# A nanobody at the surface of archaeal eIF2α

The starting design was a 123-residue nanobody modelled against a largely helical face of translation initiation factor 2 subunit alpha from *Pyrococcus abyssi*.

Target sequence: AREYPEEGEFVVATVKRIHNYGAFLELDEYPGKEAFMHISEVASTWVRNIRDYLKEGQKVVAKVIRVDPRKGHIDLSLRRVTQQQRKAKLQEFKRAQKAENLLKLAAEKLGKDFETAWREVWVPLEEEWGEVYAAFEDAAKDGIDVLKGHVPDEWLPVLKEIIDNYVEVPTVTIDAEFEITVPKPNGVEIIKEALIRARDRANKEKDVEVKFTYLGAPRYRIDITAPDYYKAEEVLESIAEEILRVIKEAGGEATLLRKEK

Starting nanobody: QVQLQESGGGLVQAGGSLRLSCAASGQVFAYFAMGWYRQAPGKEREFVATITSGGSTYYADSVKGRFTISRDNAKNTVYLQMNSLKPEDTAVYYCAADISGYWYGSPDEYDQWGQGTQVTVSS

The two are predicted to dock like this:
């Protein structure tokens, strides 16, 4: 582990003291290290009052612009951080904090101290996944069994409960249209029943949501939300096969209109 | 998933007071940073107040001295006491939560949001 950050590195820092010429910050990722941000580095516009931009206790993403390990000097810049760079770094930092807090809850529920949770869960998951929260996301997506063999079995039930309740599975949404006609007196009822049945079956799957929207005869929109694009397409194909079969058996016509890209 | 539910909004005359509440589900409330934001019609969502998991509080300049944020971890609830209300305080007030427990200064840093409660201050 490095004792000092590198020049050009993006870091999370906590504002500790604010003066009219700049601010002193603690580096959250480098314990015991203090850095300085000159007022000229706070924003790209003219800064008249530094307290309009920085609040004590606030965490910021800053770029390291100078490191002198011999004197212990670290200089930071806020204005040299793009919004994209800020969002990416902060997301990484927040994901680590979320994972730590969820693991603390798991340890509390098992009556174990955090040092034990760190050694038995954090370290192995960080080693294998590179990031503990990523392991939690995989467990949320694919089930707790992905963690078997990496952490002691006694952790799995409590981790499953916590992950299922507090870790969101990233999802994608795709859409398509059906054109459906059934030339019978009860055609509308046949179409509605087919759509409802297919929707309800698909919605039984974990992390899958299907919605139909009537666009006006003969058009119906389907929206599918799923953990990834391949799963969303699989669900769409399954639904389409069922609808086309049921509607054709009823003497109607159904066509799936897909986006080509 | 954590669910947030606001209550306590309503109509009040200028100079009056309201107390907003936000109840959170689950067992992780003590780890949350909790915040209040507001949005008037046609305007961007605006920071009002935040309380970190450690209990530190921060306020927008426009509400300092008039509003007080507090939390009750035993009840999984955060409160916003709003005193000396002005017509300018009229807005939908949203509760927000972030499980990392810290304040970052931007509304797009919060993980969870409530549905909002209307506060209307008449002159």
């Amino acid at each position: 582990a490095r004792e000092y950050p590198e020049e050009g590195e993006f870091v999370v820092a906590t504002v500790k003291r604010i003066h009219n010429y700049g601010a002193f910050l603690e580096l959250d990722e480098y314990p015991g290290k203090e850095a300085f941000m000159h007022i000229s580095e706070v924003a790209s516009t003219w800064v008249r009052n530094i307290r309009d931009y920085l609040k004590e206790g606030q965490k910021v993403v800053a770029k390291v612009i100078r490191v002198d390990p011999r004197k212990g000097h670290i200089d930071l810049s806020l204005r040299r951080v793009t919004q994209q760079q800020r969002k990416a770094k902060l997301q990484e930092f927040k994901r680590a904090q979320k994972a730590e807090n969820l693991l603390k809850l798991a340890a509390e529920k098992l009556g174990k101290d955090f040092e034990t949770a760190w050694r038995e869960v954090w370290v192995p998951l960080e080693e294998e996944w590179g990031e503990v929260y990523a392991a939690f996301e995989d467990a949320a997506k694919d089930g707790i069994d992905v963690l078997k063999g990496h952490v002691p079995d006694e952790w799995l039930p409590v981790l499953k409960e916590i992950i299922d309740n507090y870790v969101e599975v990233p999802t994608v949404t795709i859409d398509a249209e059906f054109e459906i006609t059934v030339p019978k007196p009860n055609g509308v009822e046949i179409i509605k029943e087919a759509l409802i049945r297919a929707r309800d079956r698909a919605n039984k799957e974990k992390d899958v949501e299907v919605k139909f929207t009537y666009l006006g005869a003969p058009r119906y929109r389907i929206d599918i939300t799923a953990p990834d694009y391949y799963k969303a397409e699989e669900v769409l194909e399954s639904i389409a096969e069922e609808i086309l079969r049921v509607i054709k058996e009823a003497g109607g016509e159904a066509t799936l209109l897909r986006k080509e890209k | 998933q954590v669910q947030l539910q606001e209550s306590g909004g309503g109509l009040v005359q200028a100079g009056g007071s309201l107390r907003l509440s936000c109840a959170a589900s689950g067992q992780v409330f003590a780890y949350f940073a909790m915040g209040w934001y507001r949005q008037a019609p046609g305007k961007e969502r605006e920071f009002v107040a935040t309380i970190t998991s450690g209990g530190s509080t921060y306020y927008a300049d426009s509400v300092k001295g008039r509003f007080t944020i507090s939390r009750d971890n035993a009840k999984n609830t955060v409160y916003l006491q709003m005193n000396s209300l002005k017509p300018e305080d009229t807005a939908v007030y949203y509760c927000a939560a972030d499980i990392s427990g810290y304040w970052y200064g931007s509304p797009d840093e919060y993980d969870q949001w409530g549905q909002g409660t209307q506060v209307t201050v008449s002159s």

All structures and outcomes described here were computed, and none was measured. Residues are numbered sequentially along each chain, without an antibody numbering scheme.

The binder's CDR3 made most of the contacts. Its acidic D98, E109 and D111 paired with target K94, R86 and K98, respectively. Its Y102 and Y104 lay between target K59 and the helix bearing L90, F93 and Q97, while its W103 formed a backbone hydrogen bond with K59. CDR1 and the binder's N terminus met the target around K109 and Y166.

## The edges of the interface

Q112F, at the end of CDR3, scored level with the starting design and was not kept. The glutamine had only grazed target E168, whereas the phenylalanine rested against target Y166. Small gains and losses elsewhere accompanied this aromatic contact, with no net benefit.

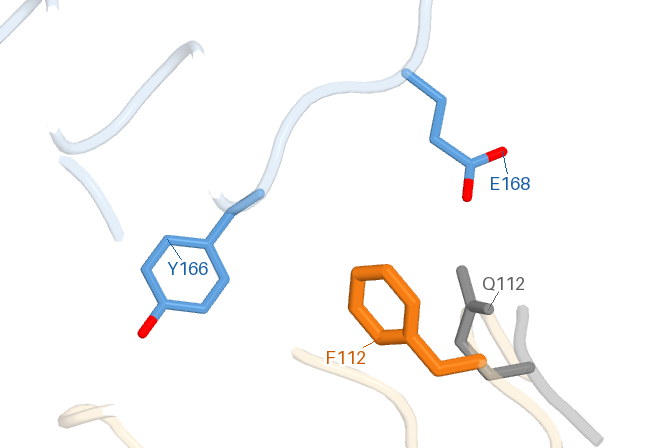
Q112F is shown near target Y166 and E168, with the old side chain gray, the new one orange and target residues blue. Throughout, dashed lines are the polar contacts of just the one model drawn; the text counts only contacts that most of the models share.

With Y58H in CDR2, the modelled interface deteriorated. The tyrosine had brushed target E56 and G57, and the smaller, more polar histidine could not be placed reliably. Such light contacts did not explain the decline, and the starting design remained the current lead.

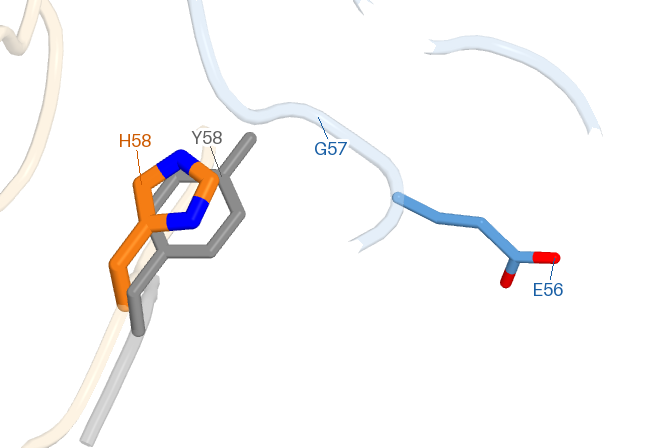
Y58H is shown beside target E56 and G57.

Q112Y scored above the starting design and became the current lead. A marginal contact with target E168 gave way to a marginal one with Y166, and binder Y104 gained packing against target F93. Since phenylalanine had made no difference here, the hydroxyl may have mattered, perhaps by suiting a partly exposed position.

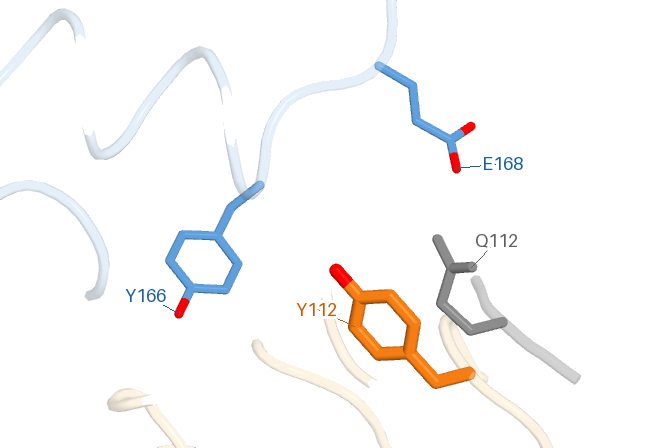
Q112Y is shown with target Y166 and E168.

## CDR3 and the surface around target K94

The CDR3 mutation Y104S scored below the current lead. Tyrosine had lain against target K59, L90, F93 and K94, but serine scarcely reached K59, and binder W103 lost its backbone hydrogen bond to that lysine. Lysines offer hydrocarbon stems as well as charged tips, so this patch probably needed more nonpolar surface than serine could supply.

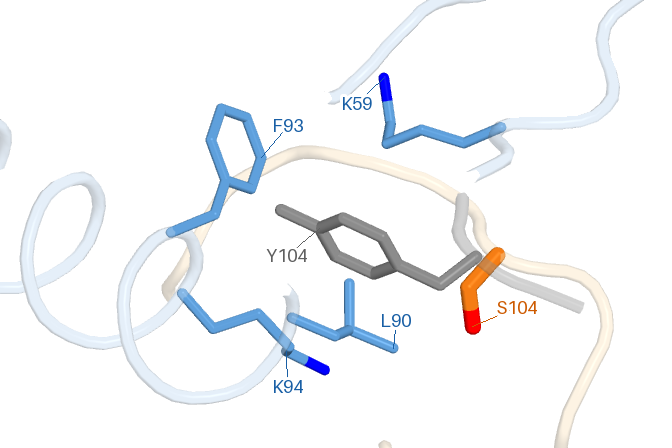
Y104S is shown among target K59, L90, F93 and K94.

The modelled interface deteriorated sharply with D98F, also in CDR3. Aspartate had formed a salt bridge with target K94, while the position of the phenylalanine was uncertain. Removing a negative charge beside target K94 and K98 was a likely cause, although the ring's bulk may have contributed.

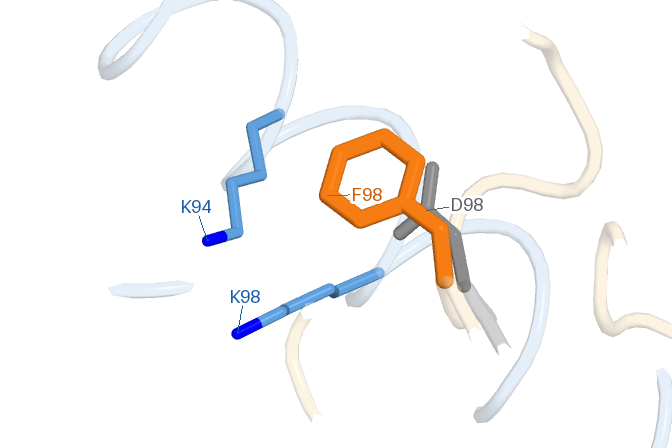
D98F is shown beside target K94 and K98.

Y104N put the design below the current lead. Of the tyrosine's packing partners, asparagine retained only a faint contact with target L90. A new hydrogen bond from binder Y102 to target Q97 and a salt bridge from binder E109 to target K94 apparently could not make up for the missing ring.

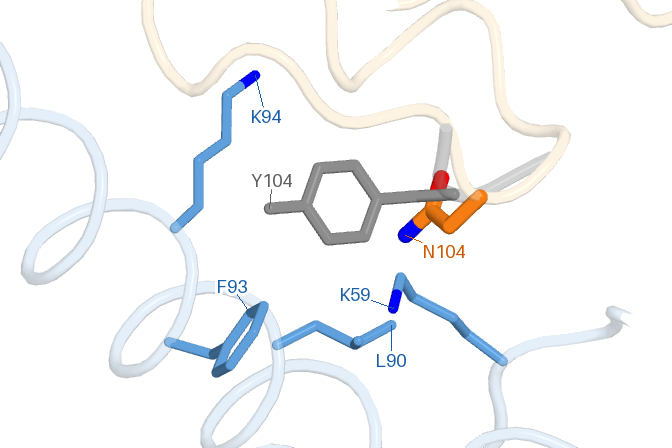
Y104N is shown with target K59, L90, F93 and K94.

Y104F improved the modelled interface and joined Q112Y in the current lead. Phenylalanine preserved the packing against target K59, L90, F93 and K94, extended it to V12, and made a backbone hydrogen bond to R86. Binder D98 also gained a salt bridge with target K98. Taken with the serine and asparagine results, this suggested that the ring was the useful part of tyrosine and sat better in this nonpolar patch without a hydroxyl.

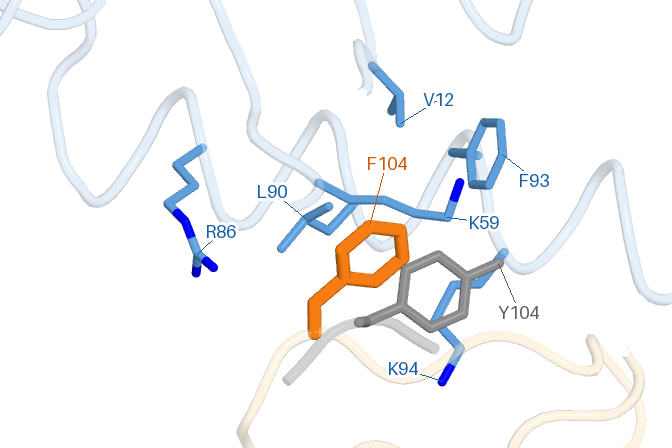
Y104F is shown amid target V12, K59, R86, L90, F93 and K94.

## CDR1 and the neighboring stretch of CDR3

G26F/I99V scored far below the current lead. In CDR1, F26 packed against target Y166, which glycine had hardly touched, but binder Q27 and V28 lost contacts with that tyrosine, and binder Q1 lost its backbone hydrogen bond with target N165. In CDR3, the shorter V99 kept its contacts with target K98 and N101 but no longer reached L102. A disturbed CDR1, reduced packing in CDR3, or both could have been responsible.

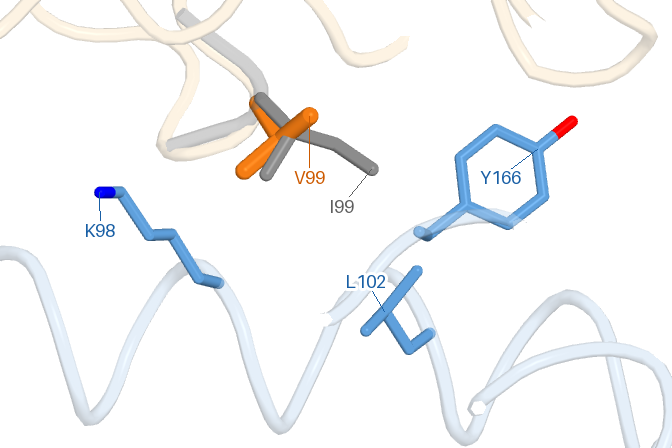
I99V is shown with target K98, L102 and Y166.

A30Q/D108Q left the modelled interface about as favorable as before and was set aside. In CDR1, Q30 just reached target E108, where alanine had had no steady partner. In CDR3, Q108 gave up the aspartate's glancing contact with target K87. Neither position was firmly engaged before or after, which fitted the outcome.

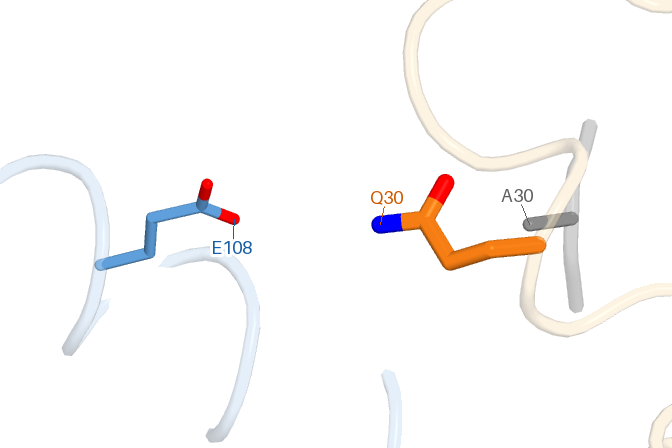
A30Q is shown near target E108.

A30Q alone also scored on a par with the current lead and was not retained. Here the glutamine, like the alanine, found no lasting contact. Binder Q27 gained packing against target L105, to no evident advantage.

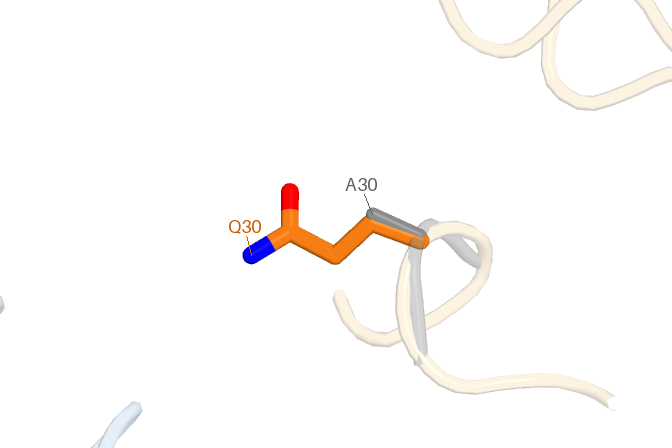
A30Q is shown with no target residue close enough to be drawn.

A30R/I99L scored above the current lead, and both mutations were carried forward. Unlike alanine, the long, positively charged R30 formed a salt bridge with target E108. L99 reproduced the isoleucine's packing against target K98 and L102 and its backbone hydrogen bond to N101. The new charge pair was a plausible source of the gain, but arginine was never tried alone, and leucine's different branching may also have helped.

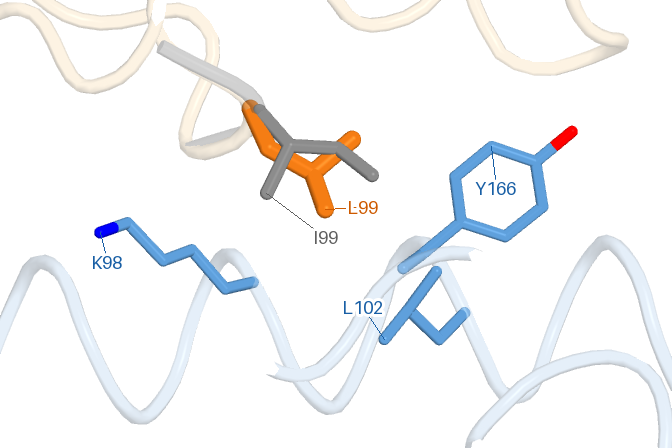
I99L is shown with target K98, L102 and Y166.

With Q27V in CDR1, the modelled interface deteriorated. Glutamine had packed against target L105, hydrogen-bonded to K109 and made a backbone hydrogen bond to Y166. Valine, short and lacking a polar group, only leaned on Y166. Binder Q1 and V2 gained backbone hydrogen bonds, but the glutamine's reach and amide seemed to be worth more.

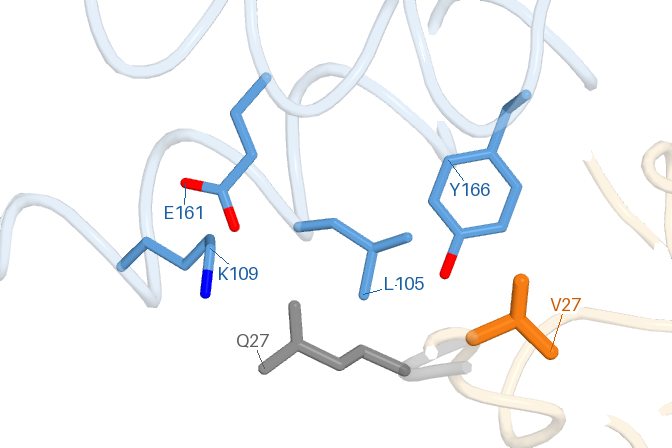
Q27V is shown among target L105, K109, E161 and Y166.

## Around target F93 and Y166

The CDR3 pair Y102M/F104W scored far below the current lead. M102 still touched target F93 and Q97 but lacked the tyrosine's packing against K59 and its backbone hydrogen bond to K94. W104 held on to target L90, F93 and K94 while losing V12 and K59. Both positions thus kept hold of the target helix and let go of the adjacent strands. Spanning the two probably mattered, though the cost could not be assigned to either mutation.

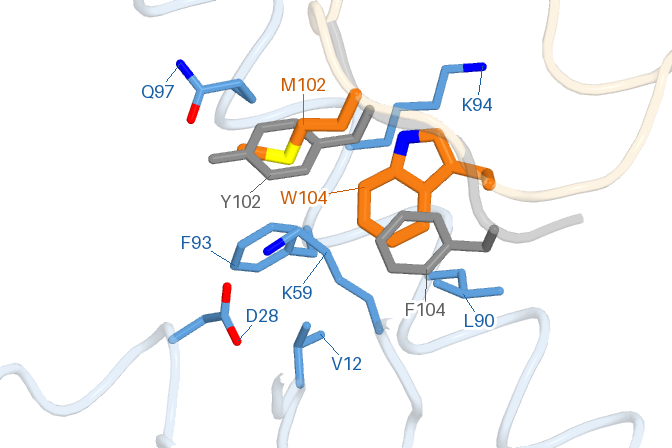
Y102M/F104W is shown with target V12, D28, K59, L90, F93, K94 and Q97.

G26D/D111Y scored about the same as the current lead and was not adopted. In CDR1, D26 turned glycine's slight contact with target Y166 into packing and a hydrogen bond. In CDR3, Y111 exchanged the salt bridge with target K98 for packing and a hydrogen bond with target E168. Binder Q1 and Q27 lost backbone hydrogen bonds, so gains and losses may have cancelled.

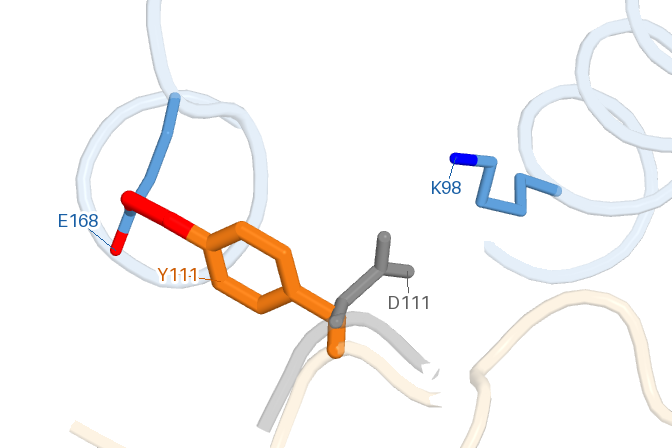
D111Y is shown with target K98 and E168.

## The interface as a whole

The best design carried A30R/I99L/Y104F/Q112Y. It scored far above the starting design, and its interface was predicted with confidence.

Final nanobody: QVQLQESGGGLVQAGGSLRLSCAASGQVFRYFAMGWYRQAPGKEREFVATITSGGSTYYADSVKGRFTISRDNAKNTVYLQMNSLKPEDTAVYYCAADLSGYWFGSPDEYDYWGQGTQVTVSS

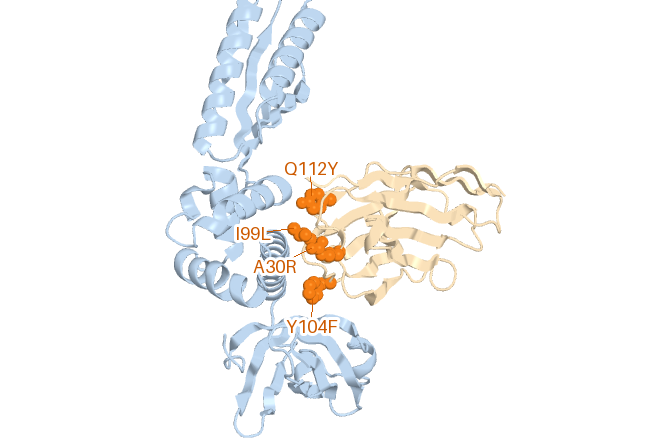
The final complex is shown with the target pale blue, the binder pale orange and the side chains that differ from the start as orange spheres.

The predictions favored a binder whose CDR3 rings, Y102 and F104, spanned the target's helix and strands. Phenylalanine did best at position 104. Around these rings, the preferred design placed acidic D98, E109 and D111 against target K94 and K98, although D111 was replaced without net cost when G26D came with it.

In CDR1, the predictions favored a long polar side chain at 27, within reach of target L105 and K109. They also favored arginine at 30, facing target E108, in combination with leucine at CDR3 position 99. At binder position 112, tyrosine was preferred to glutamine or phenylalanine.

The changes to avoid for predicted binding were small polar residues at 104, phenylalanine in place of the acid at 98, valine at 27, histidine at 58, and the pairs G26F/I99V and Y102M/F104W.